# Fitting an antibody to a surface that is both greasy and charged

Hydrophobic side chains favor burial, while charged ones resist losing their water unless a polar partner replaces it. This site, on an alkyl sulfatase C-terminal domain-containing protein from a Euryarchaeota archaeon, placed both kinds side by side, and an antibody Fv had to accommodate them together.

Target: MEIGEELRRTIEKFVGEVNNNERVQKLIRKWSSVVNIWGRDIDEGYILEVQNGKVISVRKAASKDDATVKVIGDTATLIRMFNGKEKIAHLYLDGVIETYGSERDQIVLDAIARLLWS

Starting Fv: VH: QVQLQESGPGLVKPSETLSLTCTVSGYFNWDFQILGWIRQPPGKGLEWIGSITGFEDTYYNPSLKTRVTISVDTSKNQFSLKLSSVTAADTAVYYCARLRPGRRRPRRPRVSAIIIWGQGTMVTVSS VL: QSALTQPPSASGSPGQSVTISCTGTSSDIGGYDYVSWYQQHPGKAPKLMIYEVSKRPSGVPDRFSGSKSGNTASLTVSGLQAEDEADYYCSSDDDSSVLVFGGGTKLTVL

The predicted pose of the binder on its target:
Amino acid sequence: MEIGEELRRTIEKFVGEVNNNERVQKLIRKWSSVVNIWGRDIDEGYILEVQNGKVISVRKAASKDDATVKVIGDTATLIRMFNGKEKIAHLYLDGVIETYGSERDQIVLDAIARLLWS
Amino acid sequence: QVQLQESGPGLVKPSETLSLTCTVSGYFNWDFQILGWIRQPPGKGLEWIGSITGFEDTYYNPSLKTRVTISVDTSKNQFSLKLSSVTAADTAVYYCARLRPGRRRPRRPRVSAIIIWGQGTMVTVSS
Amino acid sequence: QSALTQPPSASGSPGQSVTISCTGTSSDIGGYDYVSWYQQHPGKAPKLMIYEVSKRPSGVPDRFSGSKSGNTASLTVSGLQAEDEADYYCSSDDDSSVLVFGGGTKLTVL
């Protein structure tokens, strides 16, 4: 399986878990954002469009800068992160991933991860 | 918006320990934080003192390392500086700060920027 | 002693451009792209103007720009305005000292 395809499938699975988990949905009910998840080693990424807590679309990003809110890292790292195998805060502090955009969005993504994989 | 505010005594006697606290307010997750202390003697430049992560890893300026302790109390939304055995040379404005990480290298994470500064508090070391 | 070398002063007339240099070594500016610049008005805390050599945080005018070549970073202030009169500090991550600052440059608007 191509690693870019594995990233896409990982993100789609994560989106399904977000949209169908009642505790996550209660937490993020008022959250709207457009997030670019960008694999820097393959120059590919996916845009999550979130409206009022629901991820309403996942599309291929046109570039690293296709959204102002970004999570940038090596694709294998992003796959582990969105499968719950890595802590976002650890990756951020070690500079393994780069995050851009509001701190609120970073906190919300971390809170989702905690609810899904704790 | 994250905000930082220093507090502590403005006057410390020589040979004693300088103790400052920084209170963090606003939306934040302690696990994401790199927090630090910087000082500026009157009319002089900036000097980095040290930093602490939300996982309590500490990194100190080698010139101060033997005298400095930085700690965190997440239950009070605070982190602190203790600088022991002070002299007049330690008279300065002390700033607490939030740092942005760079990519990790052996032994420590890198620092790419100081993104938020406290207002600063003057500490005078005098008899 | 500052680990990074800046000129102690710089000046320009309104509307002109001024460039402030910051020279380090291969263990800091030359080795990594973690150069940042801070503006400090008298009695105030420093404010981040440039990070990662050339990036501007939100709210910083595009007349502030940064670059580097080898071991020397530069801050350029174009379209100089009266409120730009301040002290400017460069900073860099450093292999052994963790975080170092320049000695500061007093920018005067004539």
């Amino acid at each position: 399986m191509e690693i870019g395809e594995e990233l896409r499938r990982t993100i789609e699975k994560f989106v399904g878990e977000v949209n169908n988990n009642e505790r996550v949905q209660k937490l993020i009910r008022k959250w709207s954002s457009v997030v670019n998840i960008w694999g820097r080693d393959i120059d590919e990424g996916y845009i999550l469009e979130v409206q009022n807590g629901k991820v309403i679309s996942v599309r291929k990003a046109a570039s690293k800068d296709d959204a102002t809110v970004k999570v940038i890292g090596d694709t294998a790292t992003l796959i582990r992160m969105f499968n719950g195998k890595e802590k976002i805060a650890h990756l951020y502090l070690d500079g393994v991933i780069e995050t851009y955009g509001s701190e609120r969005d970073q906190i919300v993504l971390d809170a989702i991860a905690r609810l899904l994989w704790s | 918006q994250v905000q930082l505010q220093e507090s502590g005594p403005g006057l410390v006697k020589p040979s004693e320990t300088l103790s400052l606290t920084c209170t963090v307010s606003g939306y934040f997750n302690w696990d994401f934080q790199i927090l630090g202390w910087i000082r500026q003697p009157p009319g002089k430049g900036l000097e980095w003192i040290g930093s602490i992560t939300g996982f309590e890893d500490t990194y100190y300026n080698p010139s101060l390392k033997t005298r400095v302790t930085i700690s965190v109390d997440t239950s009070k939304n605070q982190f602190s500086l203790k600088l022991s055995s002070v002299t007049a040379a330690d008279t300065a404005v002390y700033y607490c700060a939030r740092l942005r990480p760079g990519r990790r290298r052996p032994r420590r994470p890198r620092v790419s920027a100081i993104i938020i500064w406290g207002q600063g508090t003057m500490v005078t070391v005098s008899s | 002693q500052s680990a990074l070398t800046q000129p102690p002063s710089a000046s320009g007339s309104p509307g002109q451009s001024v460039t402030i240099s910051c020279t380090g070594t291969s263990s800091d500016i030359g080795g990594y792209d973690y150069v940042s610049w801070y503006q400090q008005h008298p009695g105030k805390a420093p404010k981040l103007m440039i990070y990662e050599v050339s990036k501007r945080p939100s709210g910083v005018p595009d007349r502030f720009s940064g670059s580097k070549s080898g071991n020397t970073a530069s801050l350029t202030v174009s379209g100089l305005q009266a409120e730009d009169e301040a002290d400017y500090y460069c900073s860099s991550d450093d292999d052994s000292s963790v975080l170092v600052f320049g000695g500061g440059t007093k920018l005067t608007v004539l």

Nothing here was measured: the structures were computed, and each binding change reflects how a structure prediction model judged that variant's interface. Numbering runs sequentially along each chain, and residues without a VH or VL label belong to the target.

## 1. VH P109W

VH P109W was predicted to bind far worse than the starting design. The CDR-H3 proline had only grazed Leu93 and Asp94, and the variant could not be placed reliably. Tryptophan may have been too bulky there.

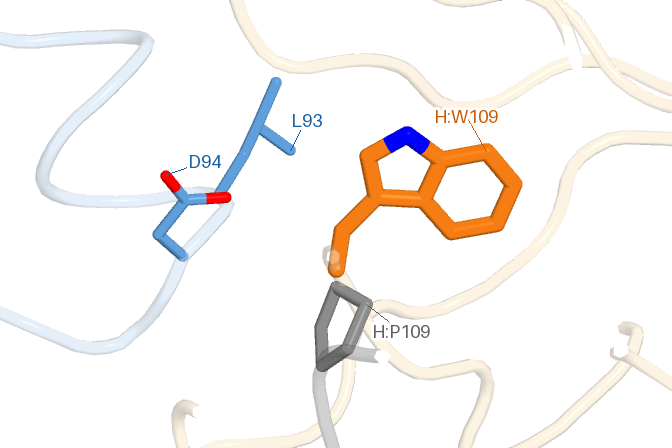
VH P109W beside Leu93 and Asp94, with the old side chain gray, the new one orange and target residues blue. The close-ups each come from a single predicted structure, whose polar contacts are dashed; only those that persist from model to model count as bonds in the text.

## 2. VH I34T and G102V

With VH I34T and G102V, predicted affinity was much lower. VH Ile34 had rested against Leu93, while VH Gly102 skimmed Asp94 and Gly95. No dependable pose emerged; either lost hydrophobic cover or a crowded loop could have been responsible.

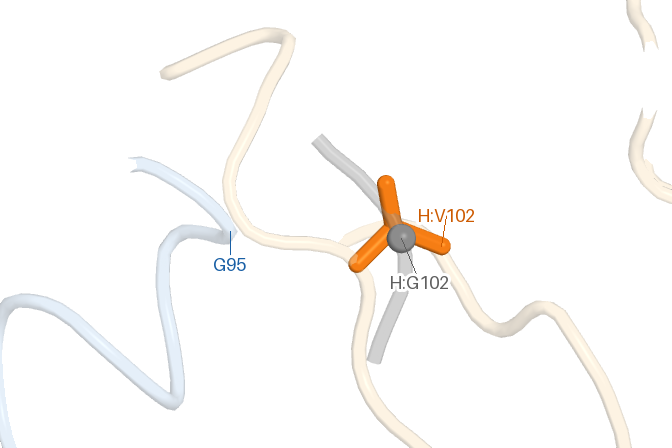
VH G102V near Gly95, overlaid on the earlier pose.

## 3. VH P101S

VH P101S was predicted to impair binding, and its placement was uncertain. The proline ring had nestled against Tyr92 and Leu93, so serine probably sacrificed both a nonpolar contact and loop rigidity.

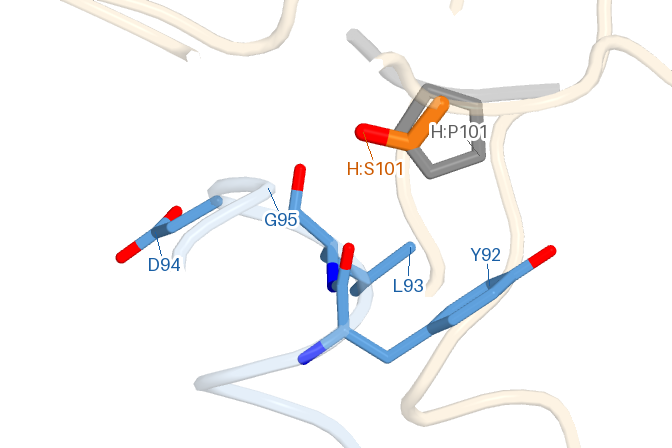
VH P101S overlaid on the earlier pose, with Tyr92, Leu93, Asp94 and Gly95.

## 4. VH D31E

VH D31E came out far ahead in the prediction and became the current lead. In CDR-H1, aspartate had formed a salt bridge with Arg114. Glutamate kept it and also paired with Lys87, plausibly through its longer reach. VH Phe55 gained contact with Lys87 too.

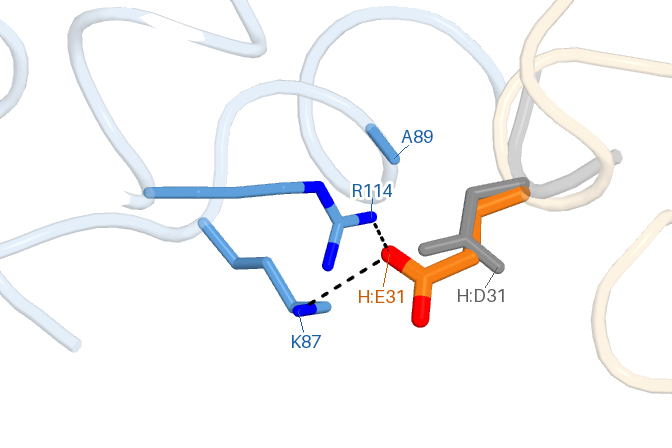
VH D31E with Lys87, Ala89 and Arg114.

## 5. VH F32W and F55M

VH F32W with F55M was predicted to be tolerated without clear gain, so the current lead stayed. Like the phenylalanine before it, VH Trp32 contacted Ile88, Ala89, Tyr92, Gln106 and Asp110, but it added a hydrogen bond to Asp110. VH Met55 kept His90 and Leu93 while releasing Lys87 and Ala89, and VH Glu31 lost its Lys87 bridge. Gains and losses may have canceled.

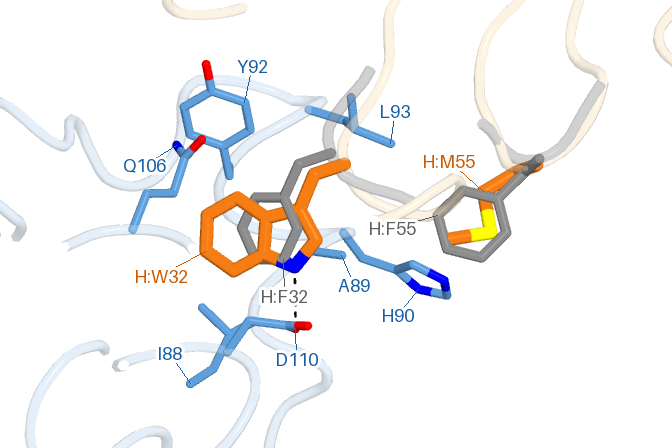
VH F32W and F55M around Ala89, His90, Tyr92, Leu93 and Asp110.

## 6. VH Y27D and E31L

Together, VH Y27D and E31L were predicted to be severely damaging, with no trustworthy pose. VH Tyr27 had lain against Arg104 and Ile107 on the target. Aspartate was a poor replacement for that ring, and leucine could not form the salt bridges of VH Glu31; either might have mattered.

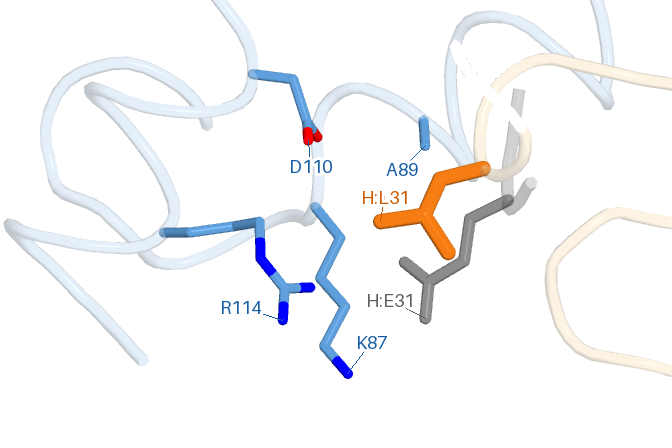
VH E31L with Lys87, Ala89, Asp110 and Arg114.

## 7. VH F32Q, T53V and P109H

The combination of VH F32Q, T53V and P109H was predicted to bind better and became the current lead. VH Gln32 traded broad aromatic contact for a hydrogen bond to Asp110, while still touching Ala89. In CDR-H2, VH Val53 settled against Leu93, which threonine had only brushed. VH His109 hydrogen-bonded to Asp94.

VH Tyr27 also gained a hydrogen bond to Asp110, and the VH Val2 backbone one to Glu103. Both VH Glu31 salt bridges disappeared, so they were apparently dispensable in this arrangement.

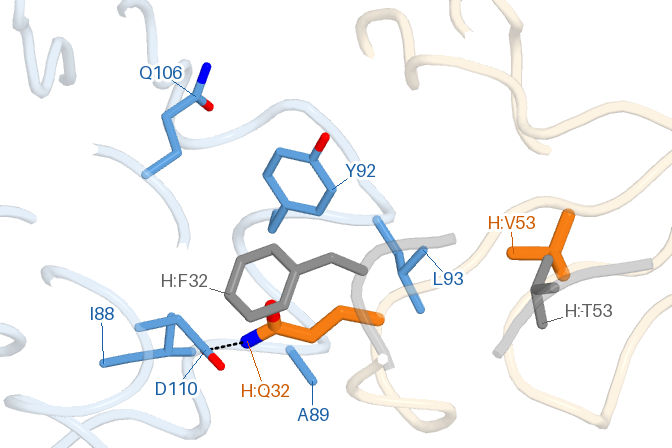
VH F32Q and T53V with Ala89, Tyr92, Leu93 and Asp110.

## 8. VH H109V

Predicted affinity was lower with VH H109V. Histidine had hydrogen-bonded to Asp94, whereas valine only grazed it and Leu93. This suggested that a polar partner for that carboxylate was useful.

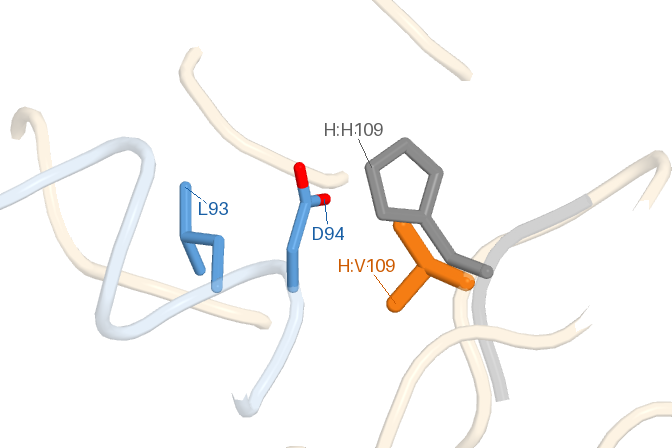
VH H109V beside Leu93 and Asp94.

## 9. VH G54E and R100K

VH G54E with R100K fell far behind in the prediction and yielded no reliable pose. VH Gly54 had sat at the edge of Leu93, an awkward neighbor for a charge. VH Arg100 had lain against Tyr100 and hydrogen-bonded to the Thr99 backbone, a job lysine might do poorly without the flat guanidinium group. The two effects could not be separated.

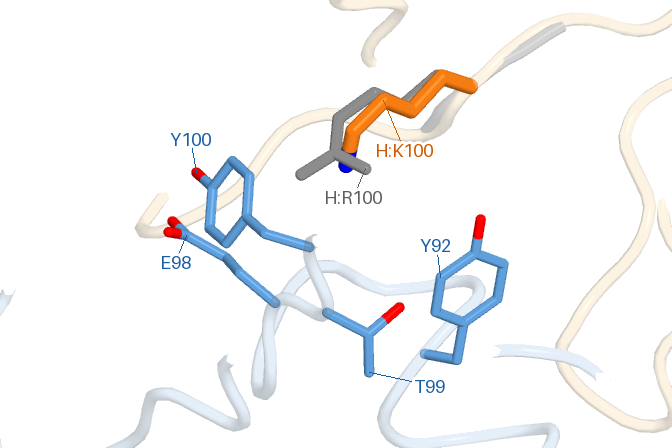
VH R100K overlaid on the earlier pose, with Tyr92, Glu98, Thr99 and Tyr100.

## 10. VH Y27M, Q33G and I116Y

VH Y27M, Q33G and I116Y were predicted to impair binding greatly, leaving the pose unresolved. VH Gln33 and VH Ile116 had made only marginal contact, with Leu93 and Glu103 respectively. VH Tyr27 had covered Ile107 and hydrogen-bonded to Asp110, making its loss a plausible but unproven cause.

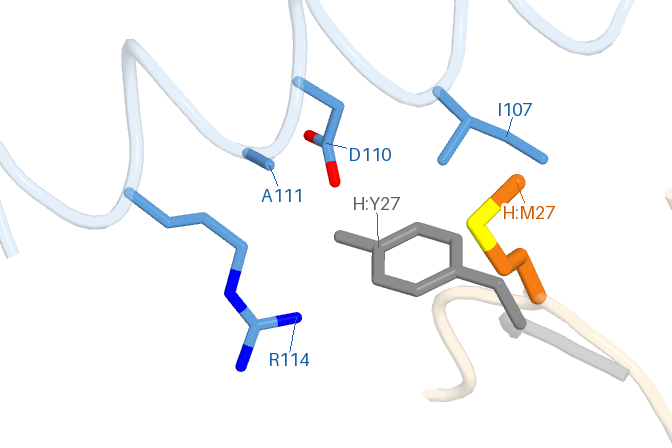
VH Y27M overlaid on the earlier pose, with Ile107, Asp110, Ala111 and Arg114.

## 11. VH F55M and P106E

VH F55M with P106E was predicted to be advantageous and became the current lead. Neither position touched the target consistently, before or after. VH Arg103 gained contact with Gly95, and VH His109 sat less closely against Asp94. These changes did not explain the gain, which may have been indirect.

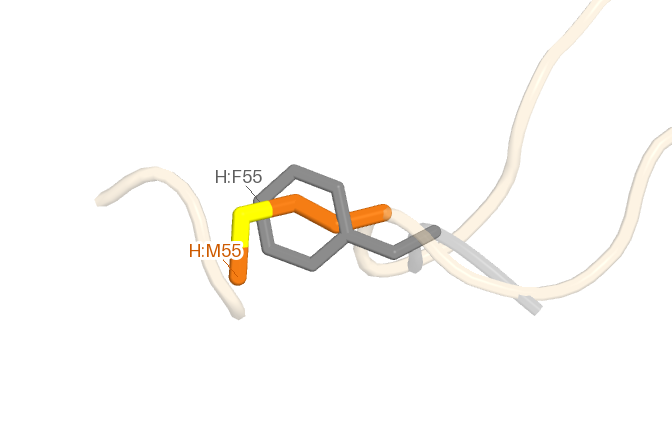
VH F55M, with no target residue close enough to draw.

## 12. VH Q32F, R100F and G102H

With VH Q32F, R100F and G102H, the Fv was predicted to bind much worse. VH Phe32 regained Ile88 and Tyr92 but lacked glutamine's hydrogen bond to Asp110. VH Phe100 lost arginine's hold on Thr99 and Tyr100, and VH His102 made no lasting contact. The pose shifted, and VH Tyr27 lost its hydrogen bonds to Asp110 and Arg114. New salt bridges from VH Glu31 to Arg114 and VH Arg98 to Glu103 apparently could not compensate.

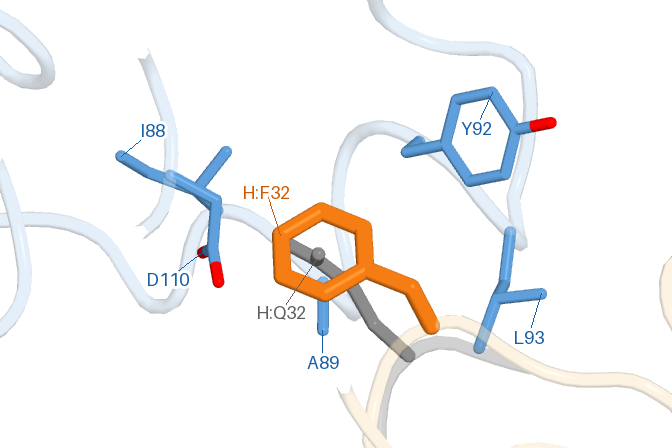
VH Q32F with Ile88, Ala89, Tyr92, Leu93 and Asp110.

## 13. VL K55H

VL K55H left predicted affinity essentially unchanged and was not kept. Lysine and histidine both leaned on Tyr100 from CDR-L2, suggesting that this contact did not need a full positive charge.

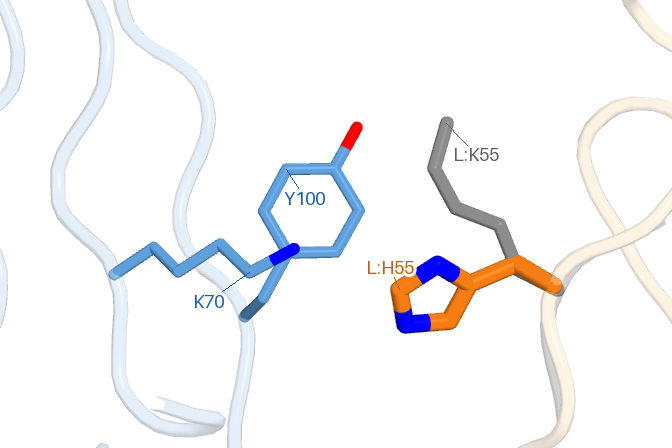
VL K55H with Lys70 and Tyr100.

## 14. VH R103T

VH R103T came out behind in the prediction. Arginine had touched Gly95 and sat near the like-charged Arg40; threonine removed that apparent repulsion and met Glu98 instead. However, neighboring VH Arg104 lost its salt bridge and backbone hydrogen bond to Asp94, probably the greater cost.

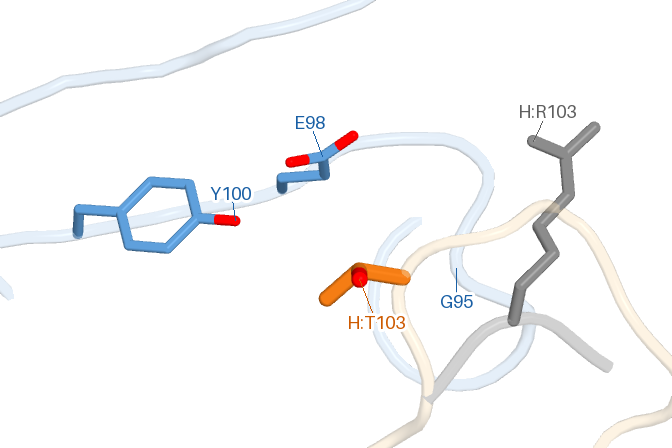
VH R103T with Gly95, Glu98 and Tyr100, the old binder overlaid on the new pose.

## 15. VH N29Q, Q33R and P101Y

Predicted affinity dropped sharply with VH N29Q, Q33R and P101Y, and no convincing pose was found. VH Asn29 had hydrogen-bonded to Asp110 and touched Arg114, while VH Gln33 and VH Pro101 bordered Leu93. All the replacements were larger, so crowding was possible.

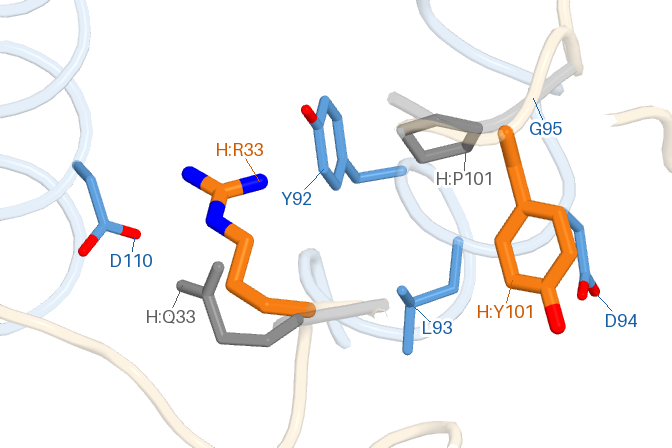
VH P101Y and Q33R overlaid on the earlier pose, with Tyr92, Leu93, Asp94 and Asp110.

## 16. VH G102P

VH G102P alone was predicted to be highly damaging. Like glycine, proline made only faint contact with Leu93 and Gly95, but VH Arg103 moved from Gly95 to Glu98, and VH Arg104 lost its backbone hydrogen bond to Asp94. The loop probably needed glycine's small size or backbone freedom, consistent with steps 2 and 12.

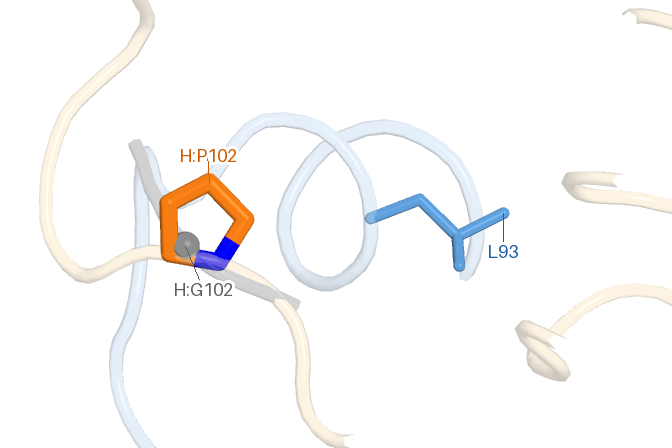
VH G102P near Leu93.

## 17. VH Y27F and R104N

VH Y27F with R104N was predicted to bind far worse. Lacking the hydroxyl, VH Phe27 kept Ile107 but lost Ala111 and the hydrogen bonds to Asp110 and Arg114. VH Asn104 retained the backbone hydrogen bond to Asp94 but not the salt bridge. Either polar loss could have contributed.

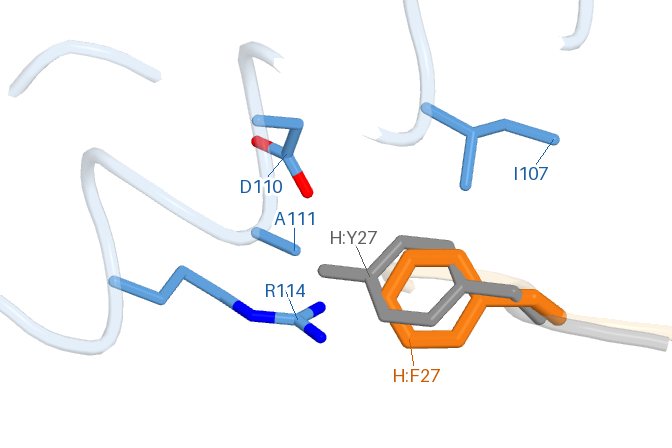
VH Y27F with Ile107, Asp110, Ala111 and Arg114.

## What this target wants from a binder

The best design came from step 11 and carried VH D31E, F32Q, T53V, F55M, P106E and P109H. It had a confidently modelled interface and much higher predicted affinity than the start.

Final Fv: VH: QVQLQESGPGLVKPSETLSLTCTVSGYFNWEQQILGWIRQPPGKGLEWIGSIVGMEDTYYNPSLKTRVTISVDTSKNQFSLKLSSVTAADTAVYYCARLRPGRRRERRHRVSAIIIWGQGTMVTVSS VL: QSALTQPPSASGSPGQSVTISCTGTSSDIGGYDYVSWYQQHPGKAPKLMIYEVSKRPSGVPDRFSGSKSGNTASLTVSGLQAEDEADYYCSSDDDSSVLVFGGGTKLTVL

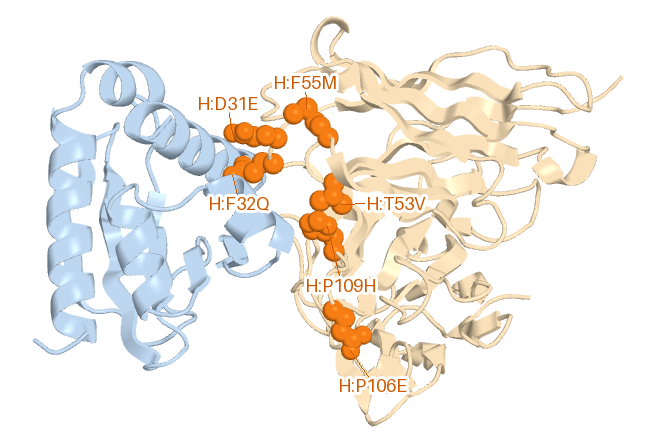
The final complex, with the target pale blue, the binder pale orange and substituted side chains as orange spheres.

The predictions favored compact nonpolar groups around Leu93, supplied by VH Ile34, Val53 and Pro101, with polar partners for the nearby acids. Asp110 accepted hydrogen bonds from VH Tyr27, Asn29 and Gln32, and Asp94 paired with VH Arg104 and His109. VH Arg100 held the Thr99 backbone and Tyr100, where either lysine or histidine served at VL position 55. Glutamate was preferred to aspartate at VH position 31, although its salt bridges did not persist.

The clearest things to avoid, from single substitutions, were replacing VH Pro101 with serine, VH Gly102 with proline or VH Arg103 with threonine, and putting tryptophan or valine at VH position 109. Every variant lacking VH Tyr27 or VH Arg100 also fared much worse in the predictions, though always alongside other substitutions.